# Varying a minibinder against an anti-anti-sigma factor

How do you cover a greasy patch of protein that is surrounded by charges? This site on an anti-anti-sigma factor from Actinomycetes sets phenylalanine, leucine and valine among arginines and acidic residues. A binder has to displace water from the nonpolar surface without stranding a charged group.

Target sequence: MLQSGGGAGLTLLTTVRDDALVLVTAAGEIDAASVGDFRLVLAQACGVGDKLVVDLSRVRFLSCAGLRALEEASRERPALSVVATGRLVLRAFDVSGVGDAVDVRPRLTEACAFARA

Starting binder, a helical protein of 94 residues: MSKIELSKKYKKYADEAGKNPEFMKKLAEKQGELADEVYEASEGLEDENITDEHIIYHLQETVDAIFELLPELKGKEEEKEELKKAVADLLKNQ

A model of the two together, with the target as the first chain:
Amino acid sequence: MLQSGGGAGLTLLTTVRDDALVLVTAAGEIDAASVGDFRLVLAQACGVGDKLVVDLSRVRFLSCAGLRALEEASRERPALSVVATGRLVLRAFDVSGVGDAVDVRPRLTEACAFARA
Amino acid sequence: MSKIELSKKYKKYADEAGKNPEFMKKLAEKQGELADEVYEASEGLEDENITDEHIIYHLQETVDAIFELLPELKGKEEEKEELKKAVADLLKNQ
């Protein structure tokens, strides 16, 4: 099942894989205008499958609200993994400590491997 | 201040702001404006042009915004400056 969502400046796509891995792909900015949609899509993804990967590799900015949403999702899905490569995004995980609670990987294949383990 | 202590304080204040939807919205708006400033300063809006100084700026200004938004943090300038210094020290030591 494919789903699309997002506000201005954010594109969201949800894909369900054969092994019940749910992949949420985001592009753009997770800011005040878009974080509500991000939270909704994460909540929906948590309801669909056990294994969750959130690909933020095309996200340039992740607000504190977005970090909070990911941390909340990780409590529901402890094997949640995030793909992140942007310098602002990576340092936000680092300084906030959310990267200690949420697995963050530079590549989709690594994040998927973590979520399946 | 250790990375663990920095992260706990940063997260504590960000979480407290998050309990009020209007504070979290204003914080997210400010963070987005700061990100736009960083990408404009990096010429061409490409991630490889973003320096540690740009990142320190963004994070330190985020701390400023948190302290402006939370009433219980008003006037706590020493605590704010300590946290901003810890952010800069963390990035310079990595």

All structures and outcomes here are computed predictions, and none has been confirmed by experiment. Each design changes the binder and is compared with the working design, the best one up to that point.

## Design 1: L59F

Is L59F expected to keep, gain or lose binding?

Result: Likely to gain a great deal. In the binder's third helix, Leu59 touches only target Val95, while Phe59 also reaches target Arg91 and Ala92. The broad ring probably fills space that leucine leaves open. This becomes the working design.

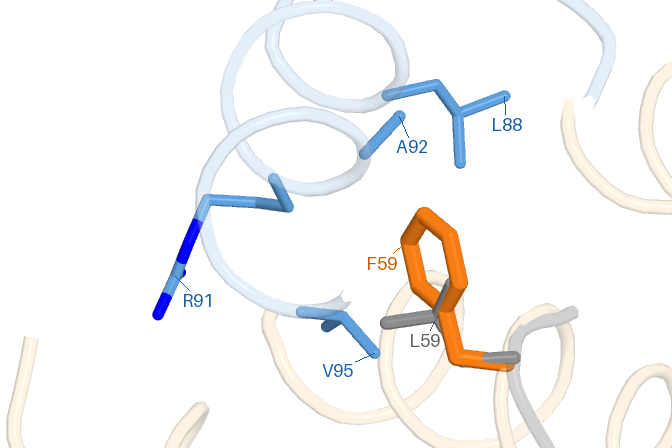
L59F beside target Leu88, Arg91, Ala92 and Val95, with the old side chain gray, the new one orange and target residues blue. Throughout, dashed lines are the polar contacts of just the one model drawn; some don't hold up in repeat predictions, and the text doesn't count them.

## Design 2: M24V

True or false: M24V would outperform the working design?

Result: False, a near tie is predicted. Met24, in the binder's second helix, rests on target Ala65, which the shorter valine only grazes. That contact seems to contribute little. Methionine stays.

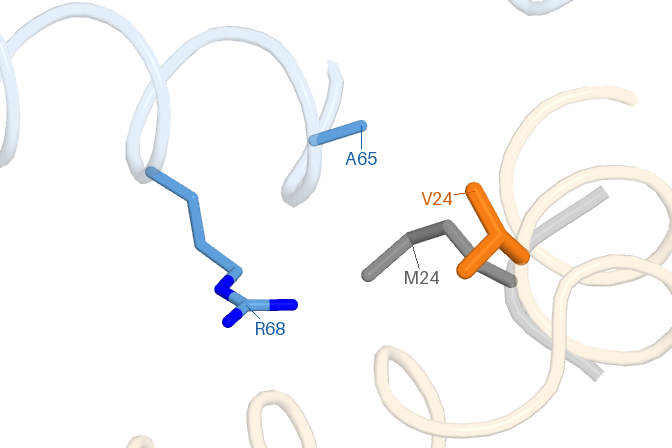
M24V beside target Ala65 and Arg68.

## Design 3: A14P and I55A

Is A14P with I55A better, worse or the same for binding?

Result: Predicted to be far worse. Beforehand, binder Ala14 brushes target Cys64, and binder Ile55 lies against target Arg87 and Arg91. The variant cannot be placed reliably, so its contacts are unknown. Proline may disrupt the first helix, and alanine may remove packing from the third, but their effects cannot be separated. Neither is kept.

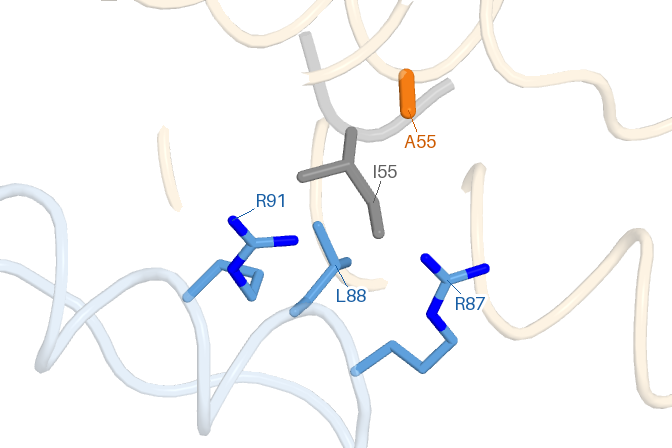
I55A laid onto the earlier design's pose, beside target Arg87, Leu88 and Arg91.

## Design 4: F59M

Does F59M damage binding?

Result: It does; predicted binding suffers badly. Methionine still meets target Arg91 and Ala92 but loses Val95, and binder Val38 and Tyr39 come away from target Leu88. A flexible chain apparently cannot replace the flat, rigid ring. Phenylalanine stays.

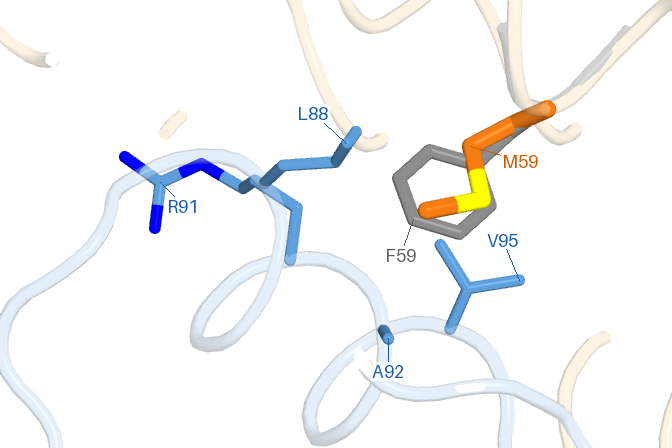
F59M beside target Leu88, Arg91, Ala92 and Val95.

## Design 5: Y10N

Does Y10N improve affinity?

Result: No, predicted affinity drops. Tyr10, in the binder's first helix, covers target Val95 and Ser96. Asparagine touches that valine and hydrogen bonds to its backbone, but loses the serine. Despite new hydrogen bonds here and elsewhere, the smaller side chain probably buries too little surface. Tyrosine stays.

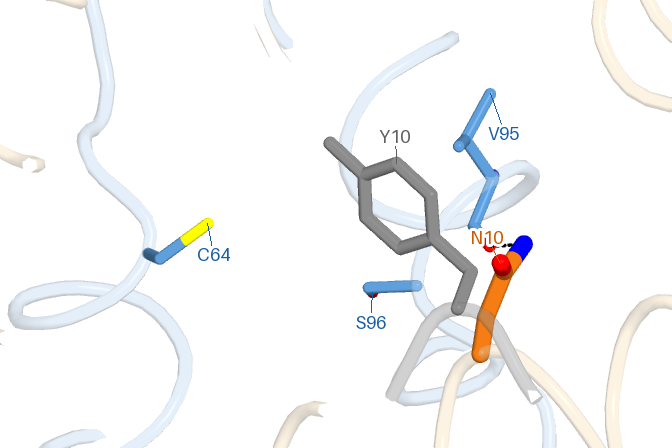
Y10N beside target Cys64, Val95 and Ser96.

## Design 6: M24E

Should we expect M24E to keep, gain or lose binding?

Result: Likely to gain substantially. Glutamate preserves methionine's contact with target Ala65 and adds a salt bridge to target Arg68. Since valine makes little difference here, the negative charge is the probable cause. This becomes the working design.

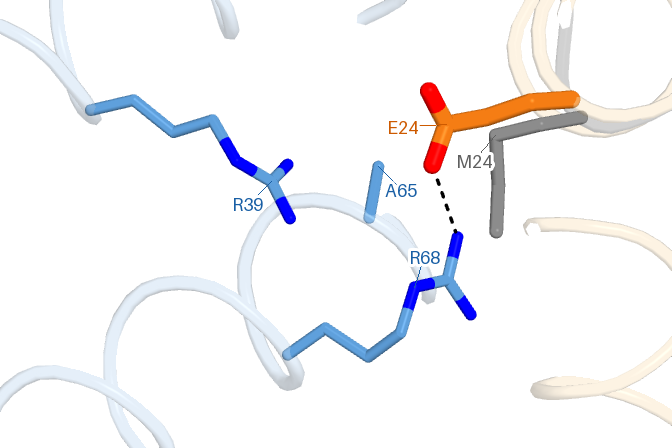
M24E beside target Arg39, Ala65 and Arg68.

## Design 7: D47V

True or false: D47V would beat the working design?

Result: False, the two are expected to tie. Asp47, in a binder loop, touches target Gly86 and Arg87 and hydrogen bonds to the arginine's backbone. Valine keeps only the glycine contact. Gains elsewhere, including binder Phe59 reaching target Leu88, may compensate. Aspartate stays.

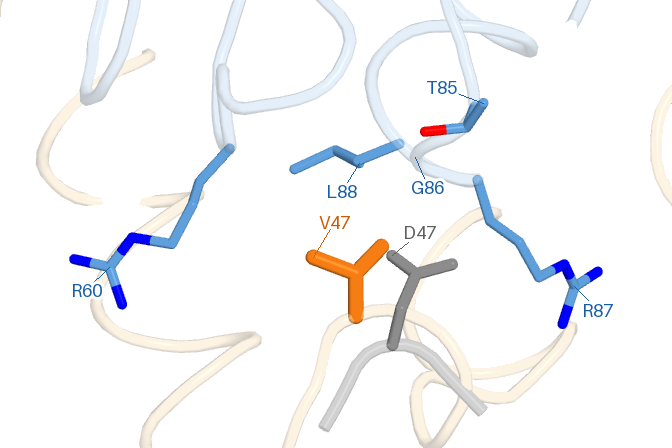
D47V beside target Thr85, Gly86 and Arg87.

## Design 8: S7I

Is S7I better, worse or the same for binding?

Result: About the same, by prediction. Ser7, in the binder's first helix, only skims the target from Asp94 to Gly97. Isoleucine settles against that glycine, but nonpolar bulk seems to earn little here. Serine stays.

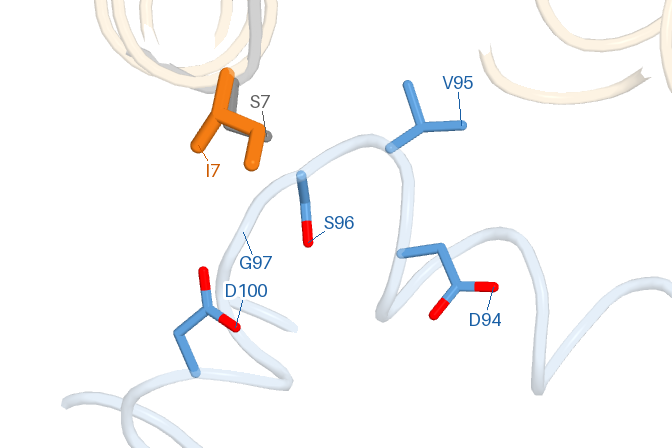
S7I beside target Asp94, Gly97 and Asp100.

## Design 9: Y10N

Does Y10N damage binding when the binder carries Glu24?

Result: It does; modelled binding suffers greatly. Asparagine again hydrogen bonds to the backbone of target Val95, this time keeping the Ser96 contact but losing the packing against the valine. The salt bridge from binder Lys11 to target Glu71 also goes. In both backgrounds, a hydrogen bond looks a poor trade for the ring. Tyrosine stays.

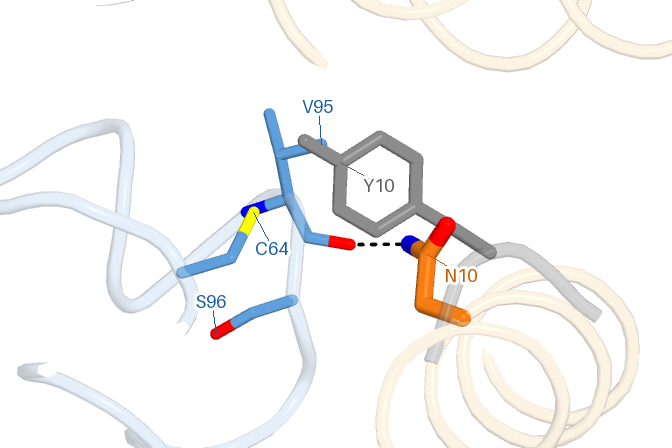
Y10N beside target Cys64, Val95 and Ser96.

## Design 10: Y10E

Does Y10E raise affinity?

Result: No, predicted affinity drops sharply. Glutamate touches target Val95 and Ser96 as tyrosine does, although binder Ala14 and Gln31 lose their packing against target Cys64. Pulling a carboxylate out of water to sit beside valine is probably costly. The change is dropped.

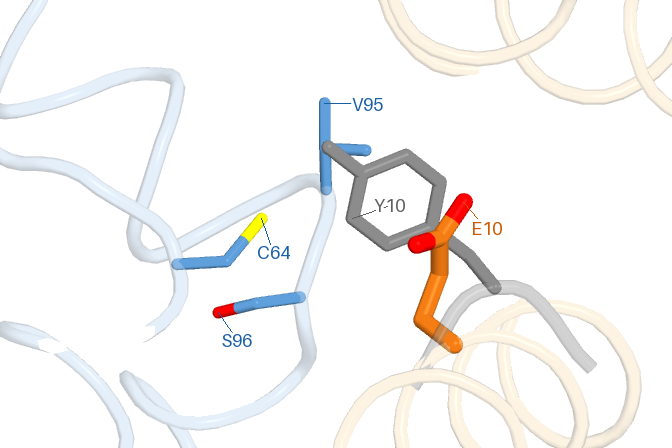
Y10E beside target Cys64, Val95 and Ser96.

## Design 11: I55W

Is I55W expected to keep, gain or lose binding?

Result: Likely to lose binding. Tryptophan retains isoleucine's contacts with target Arg87 and Arg91 and adds Leu88. However, binder Asp47 and Ile50 lose their hydrogen bonds with target Arg87, suggesting that the large ring displaces the neighboring loop. Isoleucine stays.

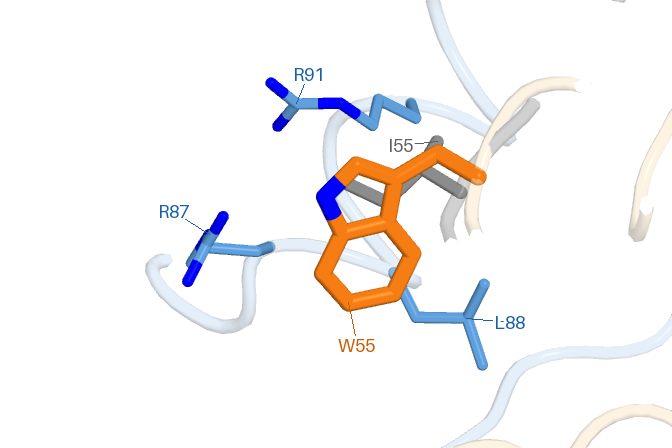
I55W beside target Arg87, Leu88 and Arg91.

## Design 12: S7N and A35G

True or false: S7N with A35G would outperform the working design?

Result: False, they are predicted to be about level. Binder Asn7 turns serine's glancing contact into hydrogen bonds with the backbone of target Asp94 and Val95. In the second helix, binder Gly35 largely gives up alanine's contact with target Phe61. The effects may cancel, or both may be small. Neither change is kept.

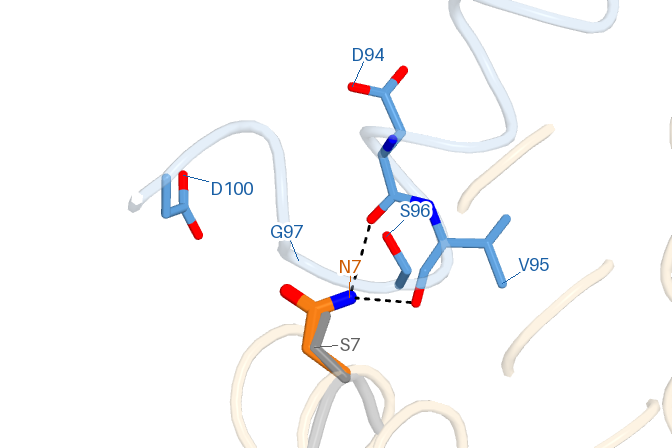
S7N beside target Asp94, Val95, Ser96 and Gly97.

## Design 13: H58F

Is H58F better, worse or the same for binding?

Result: Computed to be much the same. Both rings lie against target Phe61 and Leu88 from the binder's third helix, so shape may matter more than histidine's polar nitrogens. Histidine stays.

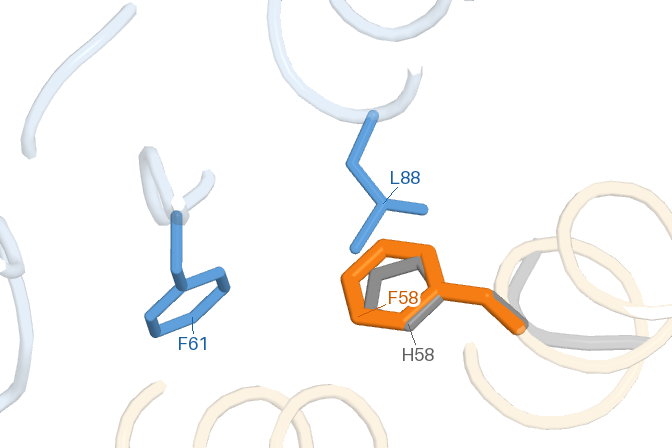
H58F beside target Phe61 and Leu88.

## Design 14: Y10K and D52N

Do Y10K and D52N together damage binding?

Result: They do; predicted binding suffers severely. Binder Lys10 still touches target Val95 and Ser96. In the third helix, D52N trades a salt bridge with target Arg87 for a hydrogen bond to target Arg91, and binder Asp15 also loses its bridge to target Arg68. Tyrosine's removal is a plausible cause, given its other replacements, but either change could contribute. Both are dropped.

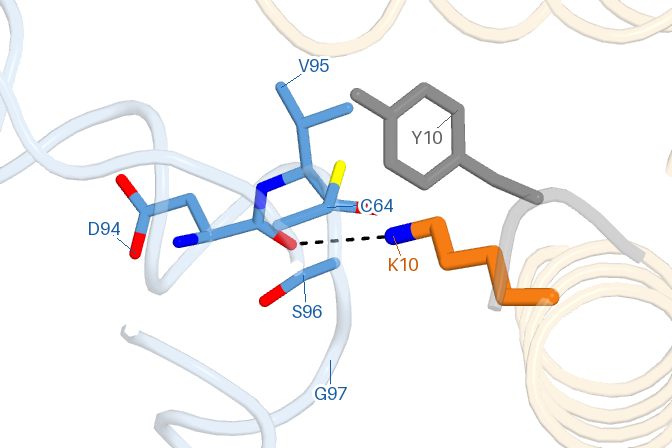
Y10K beside target Cys64, Val95 and Ser96.

## Design 15: S7K and L45G

Do S7K and L45G together improve affinity?

Result: Yes, predicted affinity improves. Where serine hardly reaches the target, binder Lys7 forms salt bridges with target Asp94 and Asp100 and touches Gly97. In a binder loop, L45G removes a contact with target Arg60, while binder Tyr39 regains target Leu88. Charge pairing is an appealing explanation, but neither change is tested alone. Both enter the working design.

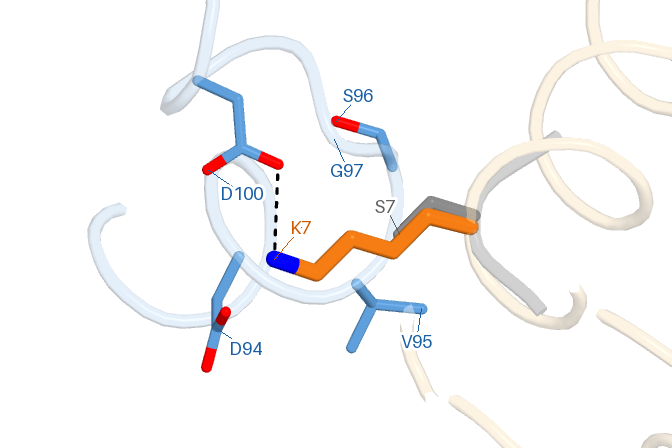
S7K beside target Asp94, Gly97 and Asp100.

## Design 16: Q94N

Should Q94N keep, gain or lose binding?

Result: Likely to keep it. The binder's last residue swaps packing against target Arg91 for a hydrogen bond to target Asp94, apparently an even exchange. Glutamine stays.

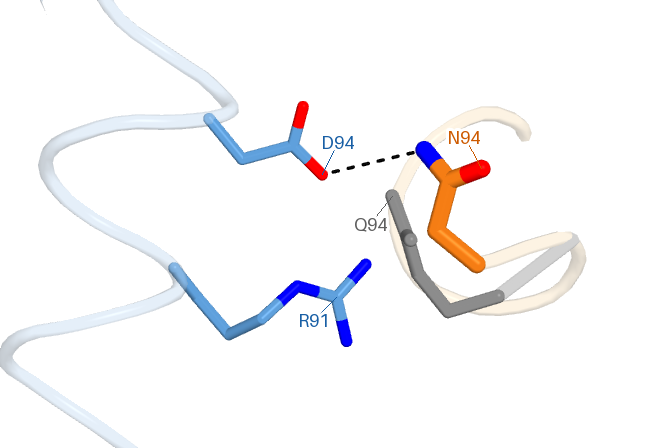
Q94N beside target Arg91 and Asp94.

## Design 17: V38T

True or false: V38T would bind better than the working design?

Result: False, the prediction is roughly a tie. From the binder's second helix, threonine touches target Leu88 as valine does, probably because they share a branched shape. Valine stays.

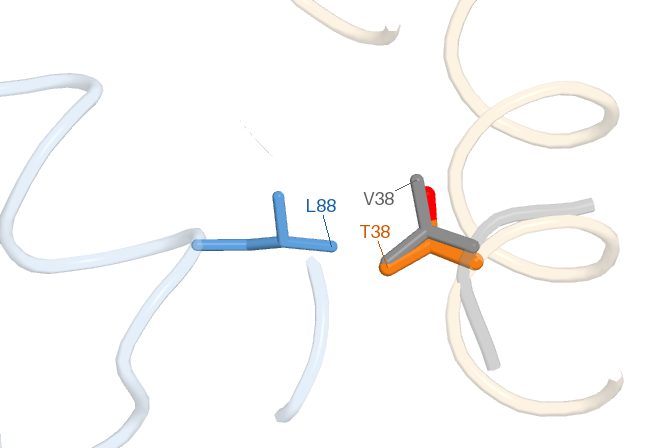
V38T beside target Leu88.

## What this target wants from a binder

The best design carries S7K, M24E, L45G and L59F, and is predicted to bind far better than the start.

Its sequence: MSKIELKKKYKKYADEAGKNPEFEKKLAEKQGELADEVYEASEGGEDENITDEHIIYHFQETVDAIFELLPELKGKEEEKEELKKAVADLLKNQ

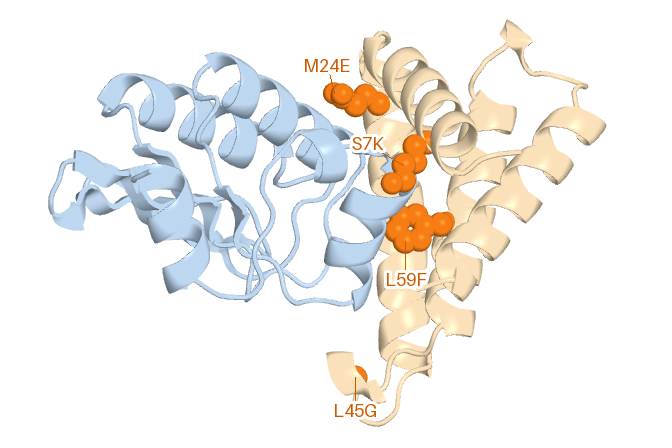
The whole final complex, with the target pale blue, the binder pale orange and side chains that differ from the start as orange spheres.

The predictions favor aromatic rings at binder positions 10 and 59, both against target Val95. Phenylalanine at 59 far outranks leucine and methionine, and every design that replaces binder Tyr10 with a polar or charged residue falls behind.

Around this core, they favor complementary charges. Binder Glu24 pairs with target Arg68, and in the final model with Arg39 too. Binder Lys7 pairs with target Asp94 and Asp100, although its benefit is seen only alongside L45G.

Binder positions 38, 47, 58 and 94 tolerate the replacements tried, with no predicted gain. At binder position 55, the predictions favor medium-sized isoleucine over tryptophan. They argue against trading the core rings for flexible or polar side chains, against crowding the binder loop beside target Arg87, and against combining a proline in the first helix with alanine at position 55.